Antibody Fv variants against quinol monooxygenase YgiN

The target was quinol monooxygenase YgiN from Synergistales, possibly a single domain of it. Its site comprised mainly helices and loops, with nonpolar side chains bordered by charged ones. All structures, and all gains, losses and neutral effects, were computational estimates rather than measurements.

Target sequence: MIIVSASFTAKPGMRDAIAEISRKAVELTRQEKGNISYTLFKSSDDDVTMMYFEEWESLDDLRAHLKTDHIREAREARKDMLEGTVRVRVFESKEVEL

Starting Fv: VH: QVQLQESGPGLVKPSETLSLTCTVSGFTGKGYIDHWVRQAPGKGLEWLGVIFKKYFTKYNTPFTSRLTISVDTSKNQFSLKLSSVTAADTAVYYCAREDPDLNSHWGQGTLVTVSS VL: EIVLTQSPDFQSVTPKEKVTITCRASQSVFAFLHWYQQKPDQSPKLLIKHASTLMSGIPSRFSGSGSGTDFTLTINSLEAEDAATYYCQQAAKVLRTFGQGTKLEIK

Structure prediction before any mutation:
Amino acid sequence: MIIVSASFTAKPGMRDAIAEISRKAVELTRQEKGNISYTLFKSSDDDVTMMYFEEWESLDDLRAHLKTDHIREAREARKDMLEGTVRVRVFESKEVEL
Amino acid sequence: QVQLQESGPGLVKPSETLSLTCTVSGFTGKGYIDHWVRQAPGKGLEWLGVIFKKYFTKYNTPFTSRLTISVDTSKNQFSLKLSSVTAADTAVYYCAREDPDLNSHWGQGTLVTVSS
Amino acid sequence: EIVLTQSPDFQSVTPKEKVTITCRASQSVFAFLHWYQQKPDQSPKLLIKHASTLMSGIPSRFSGSGSGTDFTLTINSLEAEDAATYYCQQAAKVLRTFGQGTKLEIK
Repeated sequence: MIIVSASFTAKPGMRDAIAEISRKAVELTRQEKGNISYTLFKSSDDDVTMMYFEEWESLDDLRAHLKTDHIREAREARKDMLEGTVRVRVFESKEVEL
Repeated sequence: QVQLQESGPGLVKPSETLSLTCTVSGFTGKGYIDHWVRQAPGKGLEWLGVIFKKYFTKYNTPFTSRLTISVDTSKNQFSLKLSSVTAADTAVYYCAREDPDLNSHWGQGTLVTVSS
Repeated sequence: EIVLTQSPDFQSVTPKEKVTITCRASQSVFAFLHWYQQKPDQSPKLLIKHASTLMSGIPSRFSGSGSGTDFTLTINSLEAEDAATYYCQQAAKVLRTFGQGTKLEIK
């Protein structure tokens, strides 16, 4: 299983607008082959920090996702609303029991 | 420097559509969100809705069925249409633009009267 | 929808006194709370953005404080020109809301 953490900082006042733009991309991503989960989170600690948490069956499915129109459109829509860059971390993982 | 100006008819008949345009000049930023706000005589400020370029609109709940906000990015204009107006829609209408530094720029407002 | 409740609705004040206006949000808006001043027949004027940041050209007798749900606008020595209606506005949600307003008059 592939886990993705994509964290970023919104420009002041833009975090909720980014969330609204993202609704279509979230809905379409959840229908893609190999998507297990795809969720945009707002940090409870501040008013600017956001993160996508994603689970994918394979790295190939994630690579196909990055080529979709809905991700390209979402990136274009938010390009002027971010501070700095998106920090993307990708992990190959296995869920363990506690 | 940054100026917003509302334009449109000052008098609208009941049941017709109120239509206003906001023209923005002197704004050089690339990130912004555009709003419409109104104020009935002697009343408080009422937020009507927002448009972010071609990407989304959101309307205050009571107006969802009657309100349309649109944009012409090439003319630096955004517009409001409110259908099926009544005397309760008589107000001063303001347009505003907000940038990512949380600055807001307001038009001077235009009175629209709904009367027979 | 985030409801903003201001207190008081109206206050008659003597010049040079300290004035405090409160704004309470129905849920956290973090620091995305703005204060506007509106004089008769004028557009609202942004006084304080982001809870406490004083806008350029606004007298230093104005200050803002708070975060989360409870916010305060303070005028530390009221002047006659400060007679106006004051509104809080939240910008934490795309759907903006205003408080009902606080009218200050000079007594």

Binder residues carry the prefix H: (heavy) or L: (light), target residues carry none, and numbering is sequential along each chain. Initially, the heavy chain lay against Met14, Ala17, Ile21, Ala77 and Met81, while the light chain reached the loop residues Pro12, Gly13, Asp46 and Asp47. Each step was compared with the parent, the best design up to that point.

Step 1 tried L:lysine 93 to valine, and predicted binding dropped. The lysine, in CDR-L3, had sat near the like charge of Lys42, but the variant could not be placed reliably on the target. Removing a repulsion would ordinarily help, so the contacts did not explain the loss. The parent was kept.

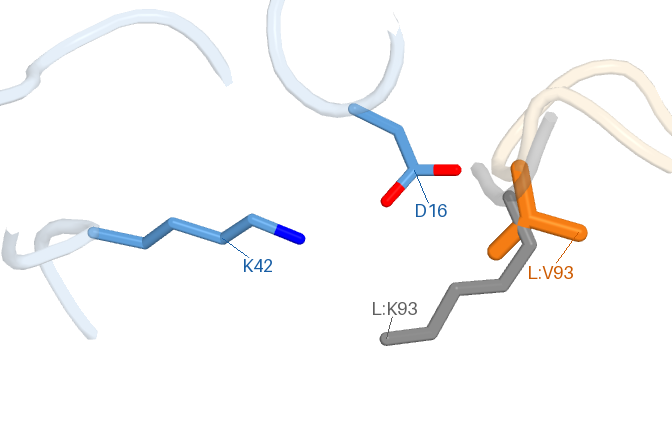
L:lysine 93 to valine near Asp16 and Lys42, with the old side chain gray, the new one orange and target residues blue. Dashes in these pictures mark polar contacts in a single prediction; the text counts only contacts that most of the models share.

In step 2, H:phenylalanine 52 to aspartate with H:tyrosine 55 to lysine was predicted to be detrimental to binding. These CDR-H2 rings had covered Ile21 and Met81, and Ala77, respectively. The variant had no dependable binding geometry and was discarded. Charged groups probably suited this nonpolar surface poorly.

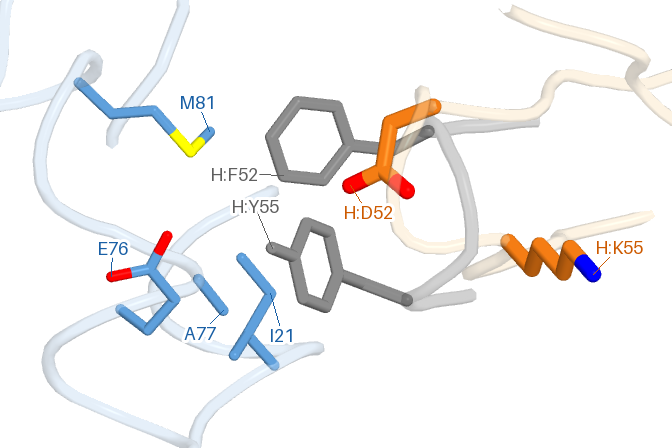
H:phenylalanine 52 to aspartate and H:tyrosine 55 to lysine, laid onto the parent's pose, with Ile21, Glu76, Ala77 and Met81.

In step 3, the modelled complex of the H:isoleucine 33 to phenylalanine variant was far tighter than the parent's. In CDR-H1, isoleucine had contacted only Met14, whereas the ring also reached Ala17 and Met81, plausibly filling the nonpolar patch better. H:Tyr55 gained contact with Glu73, although packing was lost between H:Lys30 and Asp80, H:Pro100 and Lys11, and H:Leu102 and Pro12. This variant became the parent.

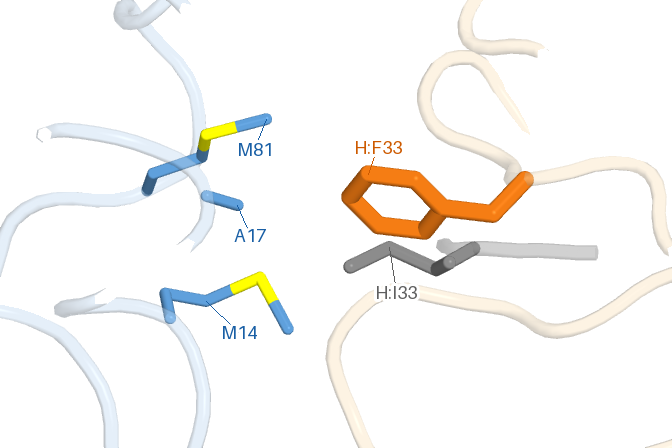
H:isoleucine 33 to phenylalanine, with Met14, Ala17 and Met81.

For H:lysine 54 to leucine with H:lysine 58 to leucine, in step 4, computed binding was lower. The CDR-H2 lysines had formed salt bridges with Glu73 and Glu20, respectively. Neither leucine held a contact, and H:Phe56 lost Ala17. Charge pairing at the site's acidic edges appeared useful, and the lysines were retained.

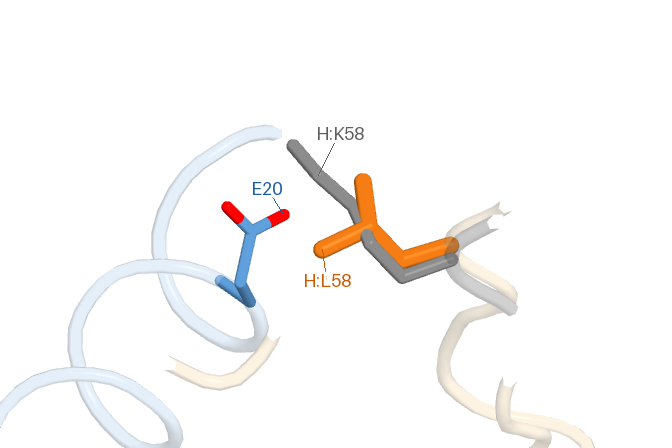
H:lysine 58 to leucine, with Glu20.

When it came to H:phenylalanine 33 to tyrosine with L:histidine 50 to valine, in step 5, predicted binding worsened. Tyrosine kept Met14 and Met81 but lost Ala17, and valine gave up the CDR-L2 histidine's faint contact with Pro12. H:Phe52 also lost Ala77, and H:Tyr55 lost Glu73. A hydroxyl may have been unwelcome among nonpolar residues, but either mutation could have been responsible. Neither was kept.

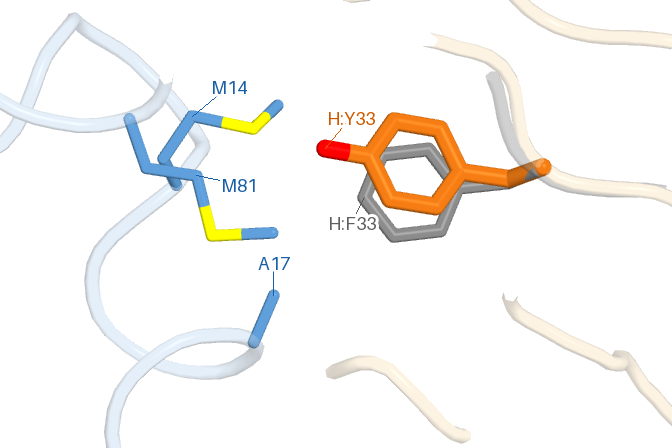
H:phenylalanine 33 to tyrosine, with Met14, Ala17 and Met81.

In step 6, the H:glycine 31 to threonine variant was predicted to bind more strongly. Glycine had made no lasting contact, while threonine lay against Asp80 and hydrogen-bonded to it. A short hydroxyl side chain in CDR-H1 seemed well matched to this carboxylate, and the mutation was carried forward.

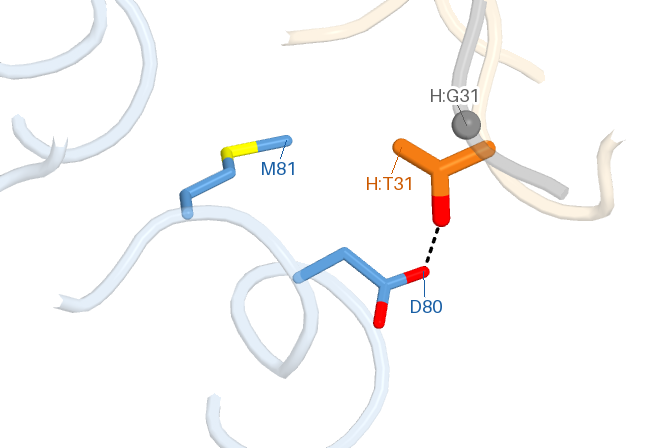
H:glycine 31 to threonine, with Asp80 and Met81.

Step 7 tried H:lysine 54 to tyrosine with H:proline 100 to serine, and modelled binding held steady. In this parent the lysine only grazed Glu73, so a tyrosine without stable contacts may have cost little. In CDR-H3, serine exchanged the proline's glancing contacts with Lys11, Met14 and Asp80 for a hydrogen bond to Lys11. The parent was unchanged.

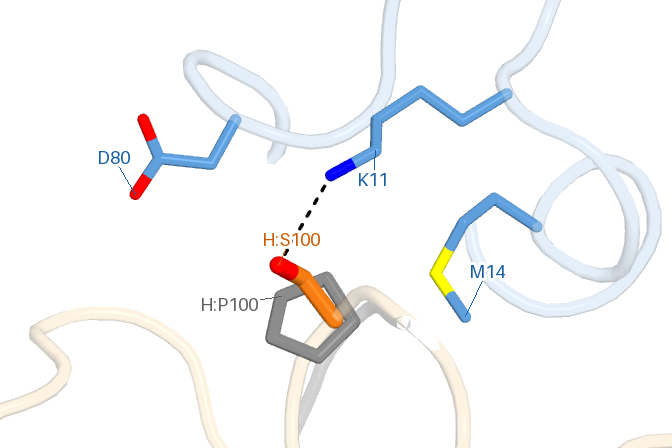
H:proline 100 to serine, with Lys11, Met14 and Asp80.

In step 8, H:phenylalanine 52 to glutamate with H:tyrosine 55 to tryptophan was strongly detrimental to predicted binding. Glutamate kept none of the phenylalanine's packing against Ile21, Ala77 and Met81. The Fv docked differently, with tryptophan on Asp16, Ala17 and Glu20, whereas tyrosine had met Ala77. As in step 2, an acid facing nonpolar residues was a likely liability, though the bulkier ring may have contributed. The variant was dropped.

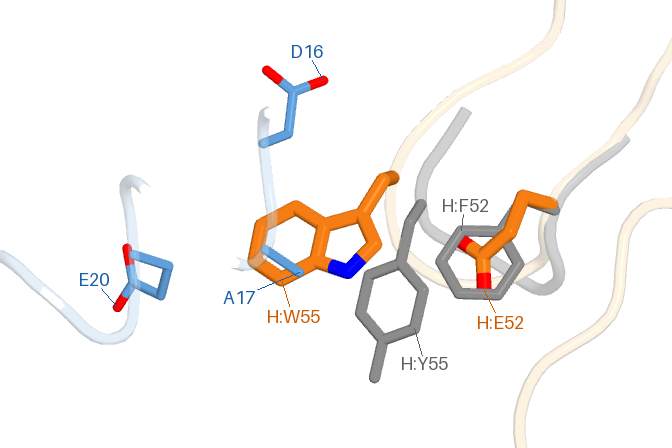
H:tyrosine 55 to tryptophan and H:phenylalanine 52 to glutamate, with the parent laid onto the new pose near Asp16, Ala17 and Glu20.

In step 9, the complex carrying H:tyrosine 55 to aspartate and H:aspartate 101 to leucine was computed to be far weaker than the parent's. The mutations removed both the ring on Ala77 and a CDR-H3 salt bridge to Lys11. No trustworthy arrangement of the complex emerged, and the parent stood.

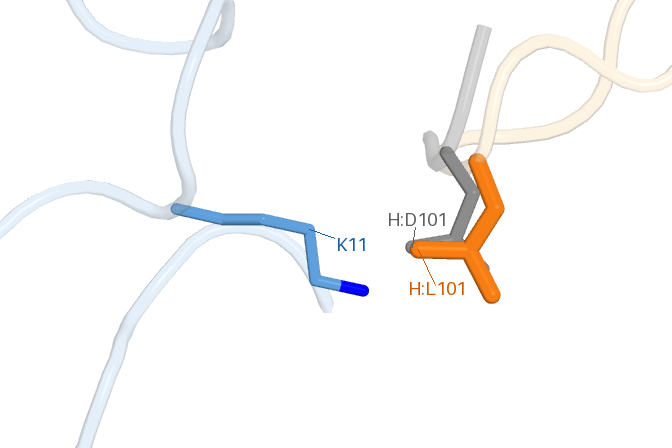
H:aspartate 101 to leucine, laid onto the parent's pose, with Lys11.

For H:phenylalanine 33 to methionine, in step 10, expected binding was about the same. Methionine kept Met14 but not Ala17 or Met81. Isoleucine had shown that same pattern and fared much worse than phenylalanine, so contacts alone did not explain the tolerance; a longer side chain without a β-branch may have mattered. Phenylalanine was retained.

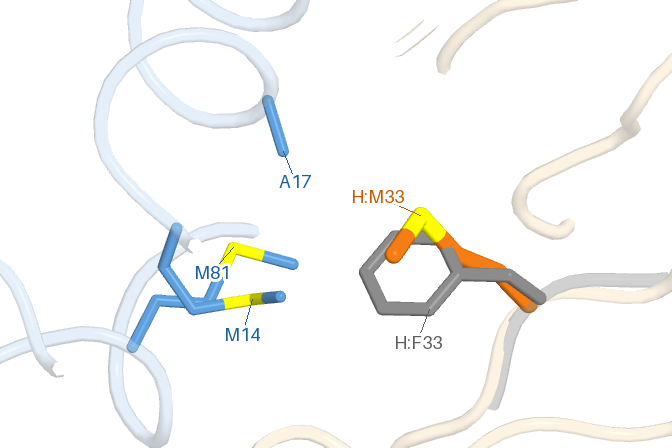
H:phenylalanine 33 to methionine, with Met14, Ala17 and Met81.

With H:aspartate 101 to serine, in step 11, predicted binding stayed roughly where it was. The salt bridge to Lys11 disappeared without replacement and thus seemed dispensable. This suggested that the loss in step 9 arose from H:Asp55 or from leucine itself. The serine was not adopted.

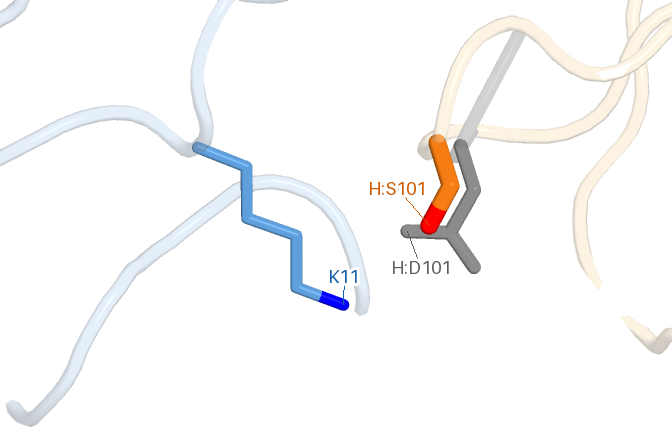
H:aspartate 101 to serine, with Lys11.

In step 12, the variant with L:phenylalanine 30 to tyrosine and L:lysine 93 to asparagine was predicted to bind much as the parent did. The CDR-L1 ring kept Asp47 but lost Asp46. Asparagine removed the like charge near Lys42 and rested on Asp16, while H:Lys58 gained packing against Glu20. Set beside step 1, this hinted that a polar residue suited L:93 better than valine. Neither mutation was carried forward.

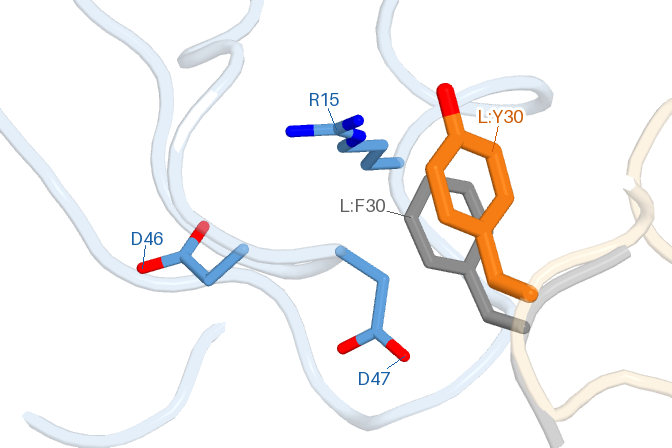
L:phenylalanine 30 to tyrosine, with Arg15, Asp46 and Asp47.

Step 13 tried L:phenylalanine 30 to tyrosine with L:phenylalanine 32 to asparagine, and modelled binding rose. Tyrosine preserved the contacts with Asp46 and Asp47. L:Phe32 had covered Pro12, Gly13 and Asp47, whereas asparagine lay against Asp47 and hydrogen-bonded to it. L:His50 gained its own hydrogen bond to Asp47 and contact with Pro12, and H:Leu102 reached Gly13. Polar partners probably suited the carboxylate better than a phenyl ring, although the asparagine was not tested alone. The pair entered the parent.

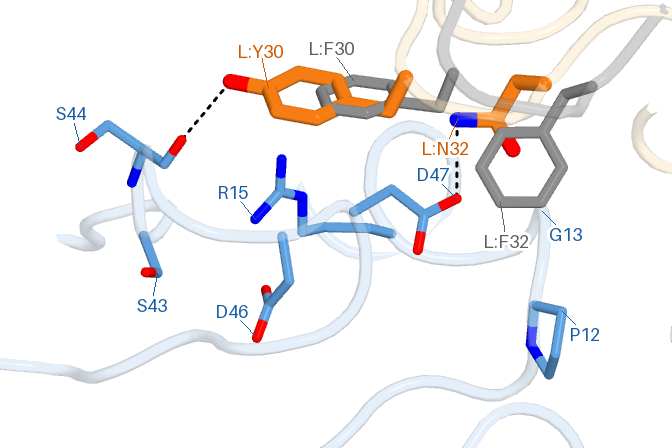
L:phenylalanine 30 to tyrosine and L:phenylalanine 32 to asparagine, with target residues including Pro12, Gly13, Asp46 and Asp47.

In step 14, H:phenylalanine 52 to methionine with L:alanine 92 to glutamate was beneficial to computed binding. Methionine kept Ile21 but released Ala77 and Met81, while H:Thr31 and H:Pro100 gained contact with Met81. In CDR-L3, alanine had brushed Asp16, and glutamate only skimmed Arg15, Asp16 and Asp47. L:Ala31 gained a backbone hydrogen bond to Asp47, and H:Leu102 lost Gly13. The benefit may have come from this resettling of neighbours and could not be assigned to either mutation. Both were kept.

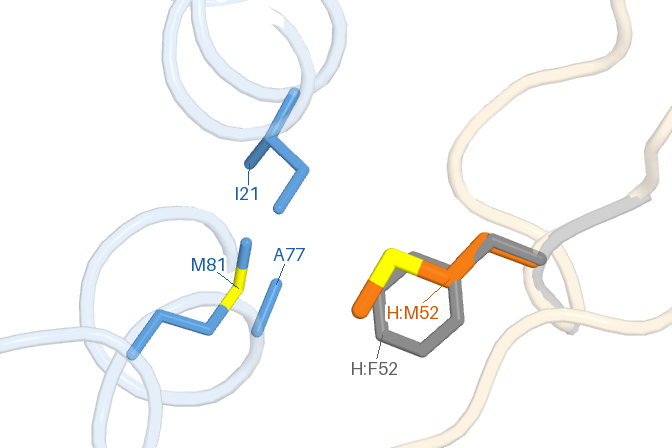
H:phenylalanine 52 to methionine, with Ile21, Ala77 and Met81.

In step 15, the predicted complex of the L:glutamate 92 to asparagine variant was about as tight as the parent's. Of the glutamate's marginal contacts, only Asp16 remained, suggesting that its charge was not essential. H:Leu102 regained Gly13, while the H:Lys54 salt bridge to Glu73 and an L:Asn32 hydrogen bond to the Gly13 backbone were lost. Glutamate was retained.

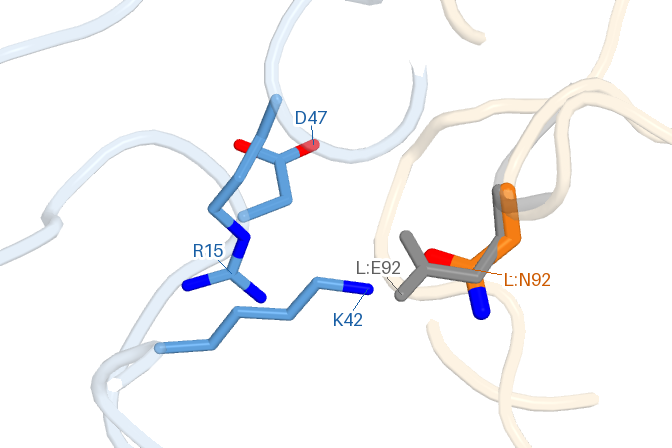
L:glutamate 92 to asparagine, with Arg15, Lys42 and Asp47.

The best design was therefore that of step 14, carrying H:Thr31, H:Phe33, H:Met52, L:Tyr30, L:Asn32 and L:Glu92. Its interface was modelled with confidence, and its predicted binding was far better than that of the start.

Final Fv: VH: QVQLQESGPGLVKPSETLSLTCTVSGFTGKTYFDHWVRQAPGKGLEWLGVIMKKYFTKYNTPFTSRLTISVDTSKNQFSLKLSSVTAADTAVYYCAREDPDLNSHWGQGTLVTVSS VL: EIVLTQSPDFQSVTPKEKVTITCRASQSVYANLHWYQQKPDQSPKLLIKHASTLMSGIPSRFSGSGSGTDFTLTINSLEAEDAATYYCQQAEKVLRTFGQGTKLEIK

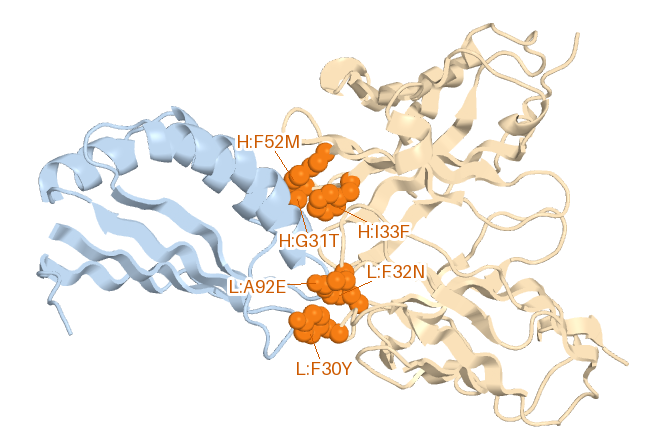
The final complex, with the target pale blue, the binder pale orange and side chains differing from the start as orange spheres.

Overall, the predictions favored a nonpolar centre over Met14, Ala17, Ile21, Ala77 and Met81, supplied by phenylalanine or methionine at H:33 and H:52, alongside H:Tyr55 and the unvaried H:Phe56. Around it they favored polar partners for the target's acids: threonine at H:31 for Asp80, CDR-H2 lysines for Glu20 and perhaps Glu73, and L:Asn32 with L:His50 for Asp47, beside a ring at L:30. Polar substitutions were tolerated at H:100, H:101, L:92 and L:93. The predictions disfavored isoleucine at H:33 and valine at L:93 and, on the evidence of paired mutations only, charges at H:52 or H:55, tryptophan at H:55, tyrosine at H:33 with valine at L:50, and leucines in place of the CDR-H2 lysines.